# Nanobody mutations against methanogenic corrinoid protein MtbC1

Target, MtbC1: MTKEKMLKEIAENLVEMEPENVVKLCNEALNLGILPEEIIDNGLIAGMDEVGKLYEEEEYFVPEVLICADALYAGLDVVKPHITTEDATKPIKVVIGVVQGDTHDIGKIL

Starting nanobody, numbered sequentially along the chain: QVQLVETGGGLVQAGGSLRLSCAASGRTISTFVIAWFRQAPGTEREFVALITWFGRTFYADSVKGRFVISRDNDKNMAYLQMNSLKSEDTAIYYCGALRPSRRARALSPGGYDYWGQGTQVTVSS

Computed backbone of the complex, before any changes:
Amino acid sequence: MTKEKMLKEIAENLVEMEPENVVKLCNEALNLGILPEEIIDNGLIAGMDEVGKLYEEEEYFVPEVLICADALYAGLDVVKPHITTEDATKPIKVVIGVVQGDTHDIGKIL
Amino acid sequence: QVQLVETGGGLVQAGGSLRLSCAASGRTISTFVIAWFRQAPGTEREFVALITWFGRTFYADSVKGRFVISRDNDKNMAYLQMNSLKSEDTAIYYCGALRPSRRARALSPGGYDYWGQGTQVTVSS
Repeated sequence: MTKEKMLKEIAENLVEMEPENVVKLCNEALNLGILPEEIIDNGLIAGMDEVGKLYEEEEYFVPEVLICADALYAGLDVVKPHITTEDATKPIKVVIGVVQGDTHDIGKIL
Repeated sequence: QVQLVETGGGLVQAGGSLRLSCAASGRTISTFVIAWFRQAPGTEREFVALITWFGRTFYADSVKGRFVISRDNDKNMAYLQMNSLKSEDTAIYYCGALRPSRRARALSPGGYDYWGQGTQVTVSS
């Protein structure tokens, strides 16, 4: 499975509210040597961007966004321990805004 | 299969409090969204509150600040603390369990996989 396909599947499973699959795919991505910041930015955050579009389109409502946020944090728990000291501060700051649970915060991340 | 049983309903004066319990059996509910819905006579079930498996909560506007949902996954239980009760809170309260998927509609009763049989809450003036 290519890096781009793996990252796309992480994003898709986050959007589908599948936290167990997100954890599994994040572990697989790490085992394939994909950088933690790429997993976060191009998998997990990319998934939350799509969740934001679904919310704006009224396909998802606040509870569905909260379930997707649970999947995001499940993935972060897997990936975060693999971040080097230099990388740890930049990706994590963006993610903190998402999990405050406010619809305004969802808009900020998009 | 999951079986849900609600307890803790009863008669209470306006301004009073009740705590509802939802006991699950058959399997753990730790990966489910748990919600409370209520139904007054002549109406459809309406959303009250939900809690995700990591503990994020969402409330209907009519109960915000008065009701608190919680869960205890070790005991396979969920709870609804209802404070400052009003006559319009009178209803049968149902606990529902939802396995999340893209088809999930957590605010709609039709999206839930399992339901209890309900417990009556009556608020007198």

All structures and binding effects described here were computed rather than measured, and the predictions may be mistaken.

1. The F54→D mutant was predicted to bind far less avidly than the starting design. In the binder's CDR2, F54 had rested against target D70 and A74, with a backbone hydrogen bond to D70. The mutant could not be placed reliably on the target. Trading an aromatic ring for a negative charge beside D70 probably cost packing and introduced repulsion.

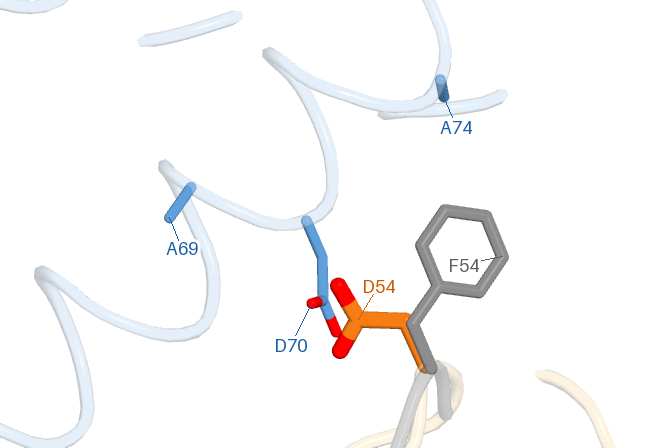
F54→D laid onto the earlier pose near target A69, D70 and A74, with the old side chain gray, the new one orange and target residues blue. Only one of the repeated predictions is pictured each time, with dashes for its possible hydrogen bonds; the text counts only contacts that most of the models share.

2. The computed effect of A106→S was to weaken binding. This CDR3 alanine made a backbone hydrogen bond to target E64, which serine kept and supplemented with another to the same residue. The contacts did not explain the decline, although the new bond may not have repaid the cost of stripping water from a hydroxyl.

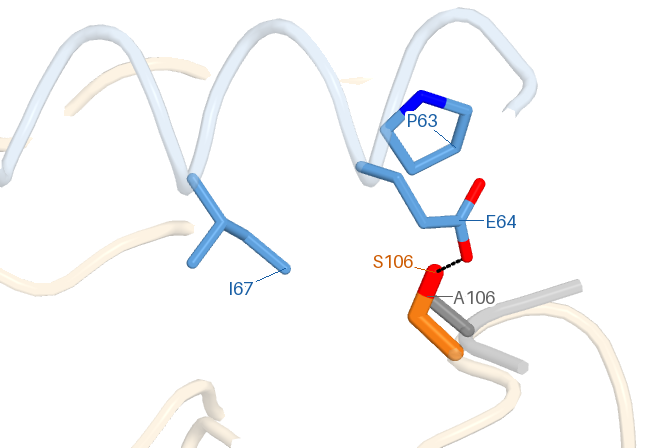
A106→S beside target P63, E64 and I67.

3. With F54→I and S101→I, engagement with the target likely faded sharply. No dependable pose emerged. Binder S101, in CDR3, had only grazed target E16, M17 and E18, whereas F54 had lain against D70 and A74. A branched aliphatic chain may have been a poor substitute for the flat ring, but the two mutations could not be judged separately.

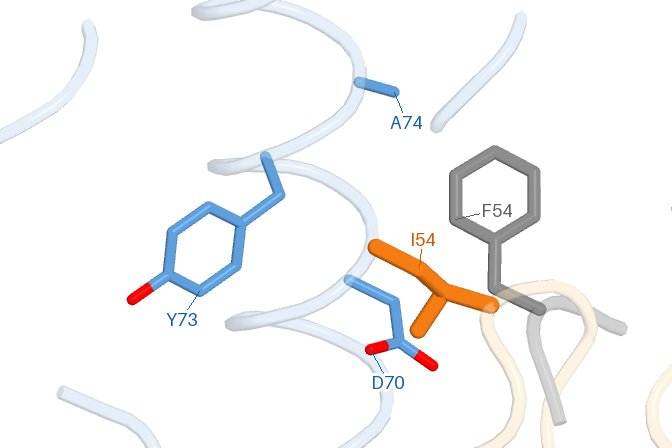
F54→I beside target D70, Y73 and A74.

4. Once V33→K and L50→I were introduced, the binder was expected to bind much more loosely. V33 in CDR1 had made nonpolar contact with target I67, and L50 in CDR2 with target P63. The model found no convincing arrangement for the mutant complex. A charged lysine facing I67 was a plausible cause, though the altered branching at position 50 may also have mattered.

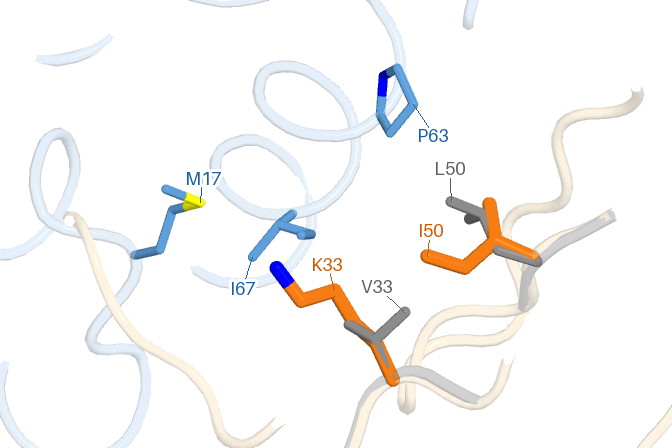
V33→K and L50→I laid onto the earlier pose near target M17, P63 and I67.

5. The mutant carrying W53→L and S101→T was predicted to bind more avidly than the running best, which was still the starting design. The CDR2 tryptophan had leaned on target P19, I67 and D70; leucine gave up that packing and made a backbone hydrogen bond to D70. T101, like the serine before it, stayed at the fringe, brushing target E16 and M17. The smaller residue at 53 may have let the loop settle against the helix bearing D70, but neither mutation was tested alone. Both were carried forward.

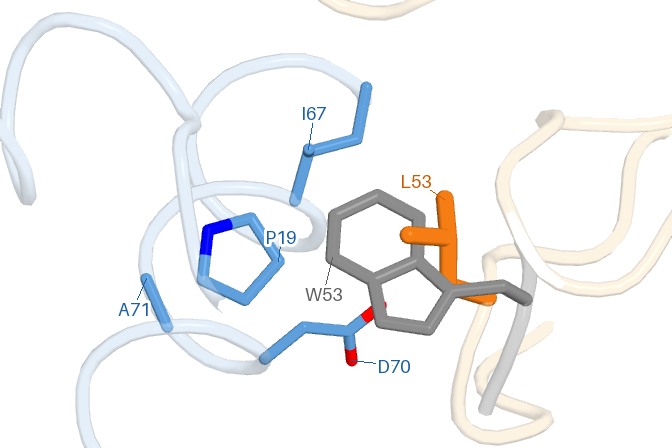
W53→L beside target P19, I67, D70 and A71.

6. In the model, R56→W weakened binding. The CDR2 arginine had lain along target L66 and A69 and formed a salt bridge with D70. Tryptophan kept the nonpolar contacts and reached target Y73, I106 and I109, but could not pair with the acid. The pose shifted, bringing new contacts with target P19, E18 and D70 while breaking the bond from binder A106 to target E64. The broader packing apparently did not make up for the lost polar interactions.

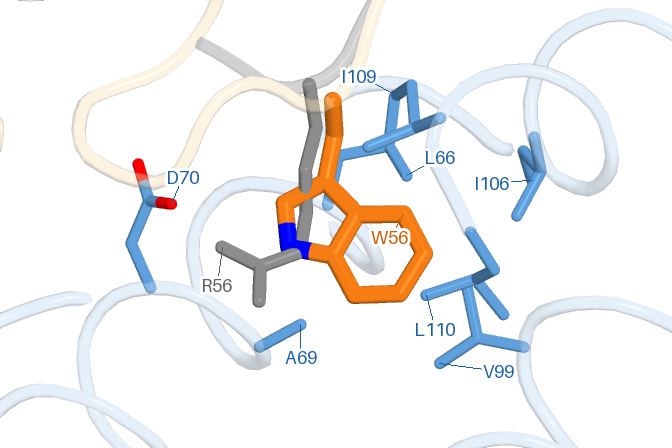
R56→W among target L66, A69, D70, V99, I106, I109 and L110.

7. The engagement of the P100→M, T101→N mutant likely fell steeply. In CDR3, methionine touched target M17 and I67 just as proline had, and position 101 remained marginal. Elsewhere, binder T52 gained contact with I67, but binder A106 lost its backbone bond to E64. The direct contacts said little about so large a decline; removing the rigid proline may have loosened the loop.

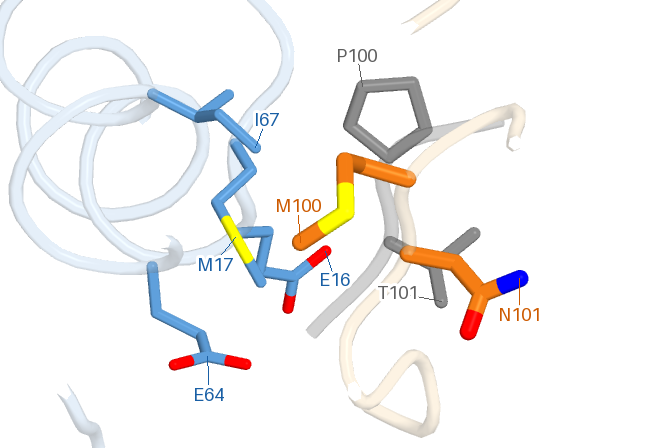
P100→M and T101→N near target E16, M17, E64 and I67.

8. With T57→S and R102→K in place, the binder was predicted to hold the target more loosely. T57 in CDR2 had only skimmed target L66, Q100 and G101, and serine skimmed L66 alone. In CDR3, lysine lay against target E16 as arginine had. These small differences did not account for the result, but retaining the positive charge was evidently not enough to preserve predicted binding in this pair.

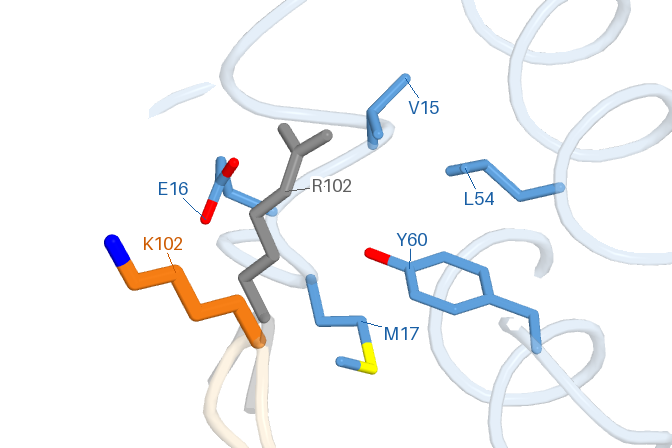
R102→K beside target V15, E16, M17, L54 and Y60.

9. The G55→Y mutant was expected to bind far less avidly than the running best. The CDR2 glycine had made only glancing contact with target Q100, and tyrosine found no stable partner, so the contacts offered no explanation. Glycine permits backbone angles that other residues resist, and it may have been needed to shape the turn between binder F54 and R56.

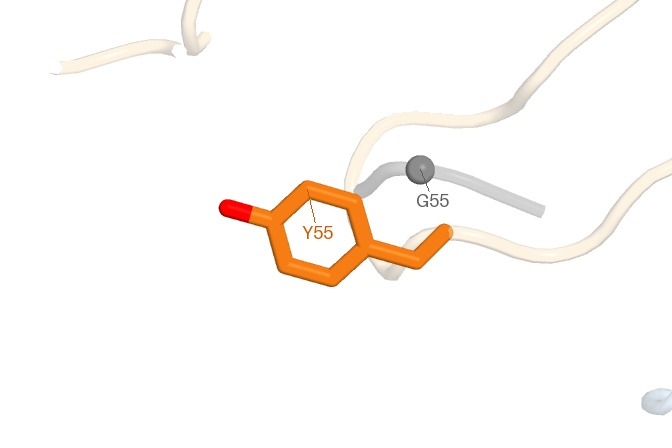
G55→Y, with no target residue close enough to be drawn.

10. The predicted effect of F54→Y was to strengthen binding. Tyrosine preserved the packing against target D70 and A74 and the backbone bond to D70, and also reached P19. Binder A106 gained contact with target P63 as well. The hydroxyl formed no evident hydrogen bond, so the benefit probably came from extending a ring that already fitted. Y54 joined L53 and T101 in the running best.

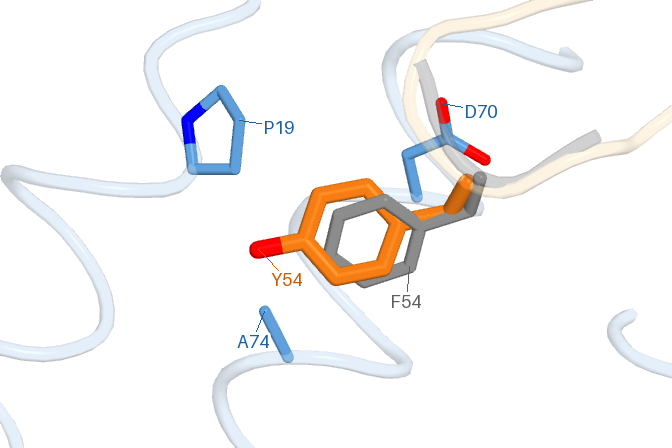
F54→Y beside target P19, D70 and A74.

11. With L50→V and P100→F, engagement likely diminished greatly. Valine still met target P63, but phenylalanine left the proline's site on M17 and I67 for E18 and P19. Binder Y54 lost its contact with P19, and binder R105 its hydrogen bond to the backbone of target E59. The bulky ring may have disturbed both CDR2 and CDR3, although the shorter residue at 50 could have contributed.

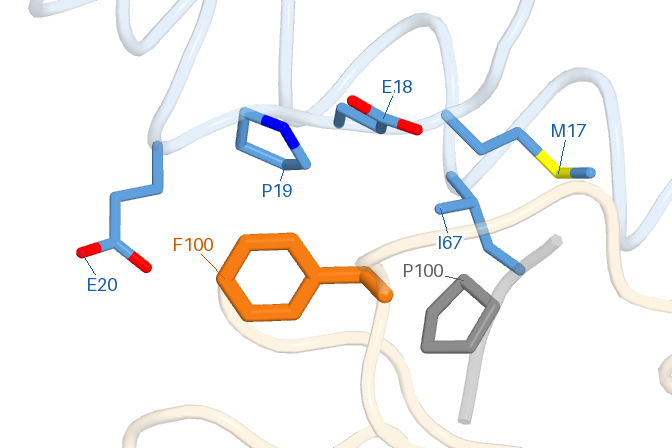
P100→F near target M17, E18, P19, E20 and I67.

12. Once Y54→F and R102→N were introduced, the modelled binding became looser. The return to phenylalanine removed the contact with target P19. In the running best, binder R102 now formed a salt bridge with target E16, and neutral asparagine kept only the packing there. The earlier comparison at position 54 suggested that the reversion explained at least part of the decline.

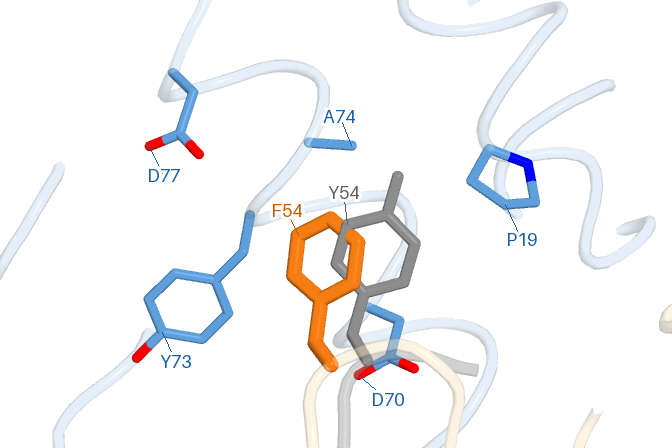
Y54→F beside target P19, D70, Y73, A74 and D77.

13. The R102→T mutant was predicted to bind less avidly than the running best. Threonine still touched target E16, but the salt bridge was gone, as was the contact with Y60 that arginine had made. This single mutation showed a preference for arginine, probably because its long chain and guanidinium group could both lie against the glutamate and pair with its charge.

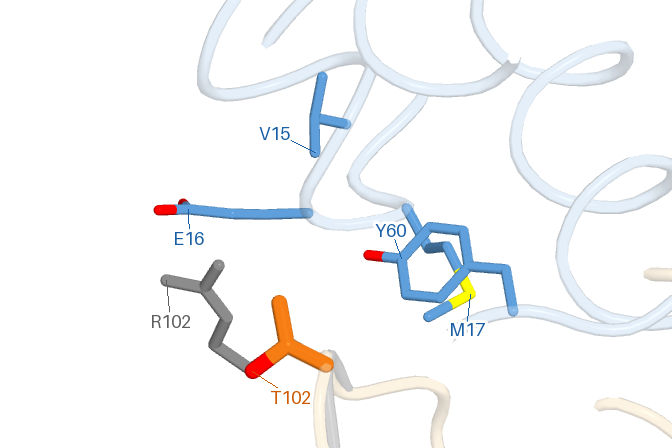
R102→T beside target V15, E16, M17 and Y60.

14. A104→V strengthened binding in the calculation. Alanine and valine alike made only faint contact with target E64, so the gain was probably indirect. The neighboring CDR3 residue, R105, acquired packing against target Y60 and E64. The branched valine may have restricted the loop to a shape that presented this arginine better. V104 was kept in the running best.

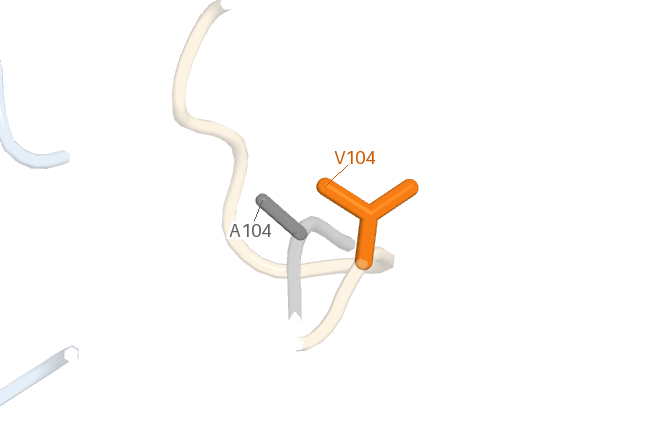
A104→V, with no target residue close enough to be drawn.

15. The engagement of the R105→F, A106→S mutant likely faded markedly. Binder R105 had stretched across target Y60, F61 and E64 and hydrogen-bonded to the backbone of E59, whereas phenylalanine scarcely reached E64. Serine again added a bond to E64, but had already been unfavorable alone. Losing the arginine's reach and hydrogen bonding probably deepened the decline.

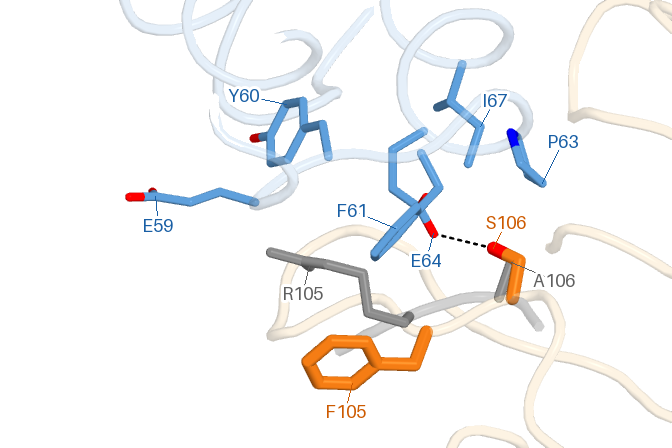
R105→F and A106→S near target E59, Y60, F61, P63, E64 and I67.

16. After T31→L and R56→V, the binder was expected to bind far more loosely. T31 in CDR1 had brushed target E20, and leucine made no lasting contact. Valine touched target A69, D70 and Y73 but lost L66 and the salt bridge. The pose shifted, drawing binder V33, L50 and T52 away from target I67, P63 and L66, respectively, and new contacts elsewhere did not compensate. As with tryptophan, removing the charge at 56 accompanied a displaced binder, suggesting that the salt bridge helped fix its position.

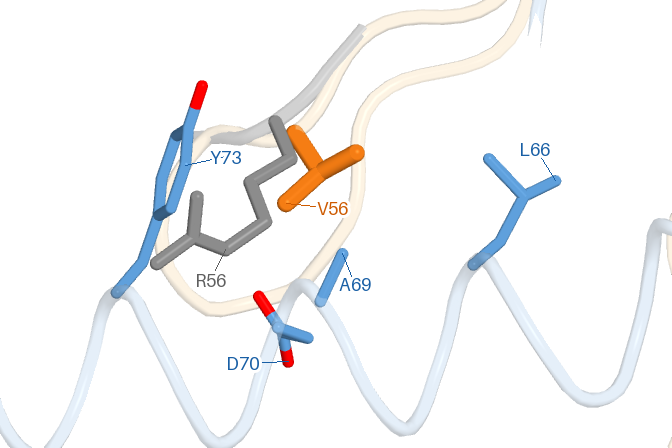
R56→V near target L66, A69, D70 and Y73, with the old binder laid onto the new pose.

17. The R102→G mutant was predicted to bind much less avidly than the running best. Arginine's salt bridge with target E16 and its packing against E16 and Y60 gave way to a backbone bond with E18. Binder R103 took up contact with Y60, but R105 lost Y60 and F61, and P100 lost target M17. Glycine's flexibility may have spread the disruption through CDR3, which would explain why it fared worse than threonine.

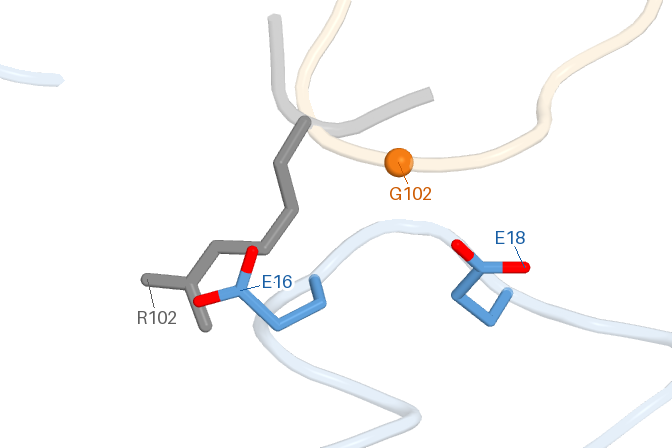
R102→G near target E16 and E18, with the old binder laid onto the new pose.

18. Together, L50→T and R56→K greatly weakened predicted binding. The shorter, more polar threonine hardly reached target P63. Lysine retained the salt bridge with target D70 and the contact with L66, while exchanging A69 for Y73. Binder L53 and Y54 both lost target P19, with Y54 gaining Y73, and binder R105 lost Y60. The salt bridge alone was thus insufficient, though the loss could not be assigned to either mutation.

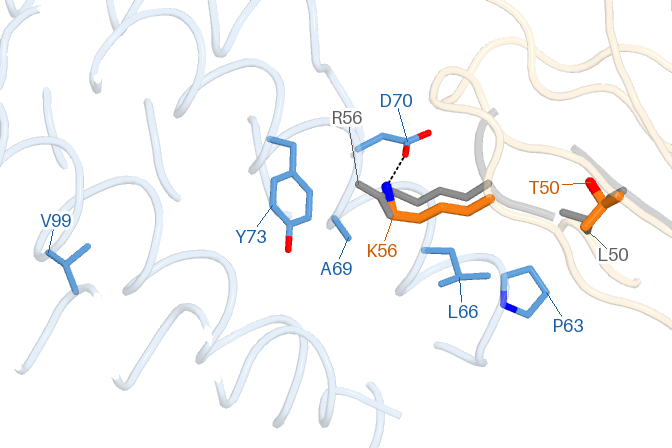
L50→T and R56→K near target P63, L66, A69, D70, Y73 and V99.

19. The V33→A mutant's engagement likely dropped sharply. Valine had sat against target I67, which alanine was almost too short to touch. Binder V104 gained contact with target M17, but R105 lost its packing against Y60, F61 and E64. The valine probably both filled the space beside I67 and supported CDR3, a role for which the charged lysine tried earlier also seemed ill suited.

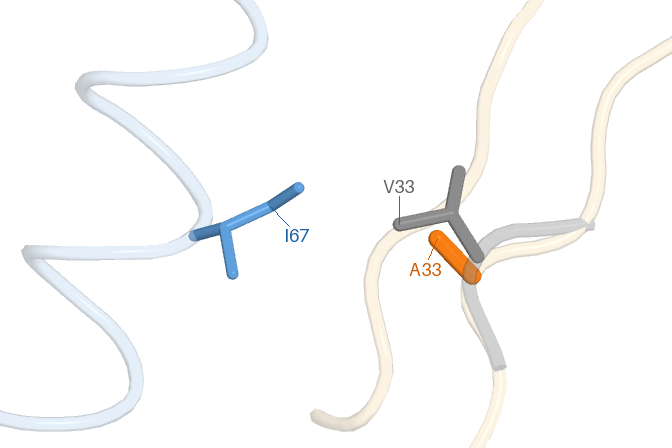
V33→A beside target I67.

The best design overall was the one reached with mutant 14, carrying W53→L, F54→Y, S101→T and A104→V. It had a confidently modelled interface and was predicted to bind far better than the starting nanobody.

Its sequence was: QVQLVETGGGLVQAGGSLRLSCAASGRTISTFVIAWFRQAPGTEREFVALITLYGRTFYADSVKGRFVISRDNDKNMAYLQMNSLKSEDTAIYYCGALRPTRRVRALSPGGYDYWGQGTQVTVSS

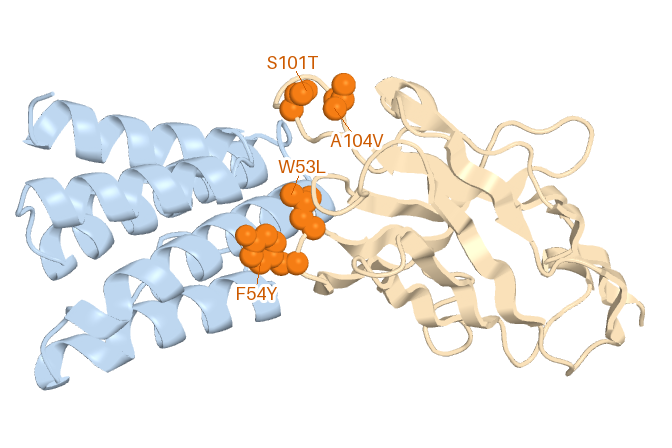
The whole final complex, with the target pale blue, the binder pale orange and the side chains that differ from the start shown as orange spheres.

The predictions favored a binder that covered the nonpolar helical surface of MtbC1 with closely fitted side chains and met the nearby acids with arginines and backbone hydrogen bonds. Binder V33 and P100 lay against target I67, while L50, F58, A106 and L107 gathered around target P63. Valine was preferred at 33. Every mutant altered at 50 or 100 fared much worse, although each also carried another mutation.

Around target D70, the predictions favored hydrogen bonds from binder T52 and the backbone of L53 and Y54, together with a salt bridge from R56. Position 54 did best with an aromatic ring, especially a tyrosine reaching target P19, and position 55 with glycine. In CDR3, the preferred arrangement placed R102 against target E16 and R105 along the E59–F61 loop, with valine at 104 and alanine at 106.

The changes to avoid, on these predictions, were an acid beside target D70, a charged or undersized residue facing target I67, bulk at binder position 55 and replacement of the interface arginines. Extra contacts were no guarantee, since both the added hydrogen bond of serine at 106 and the wider packing of tryptophan at 56 came with weaker predicted binding.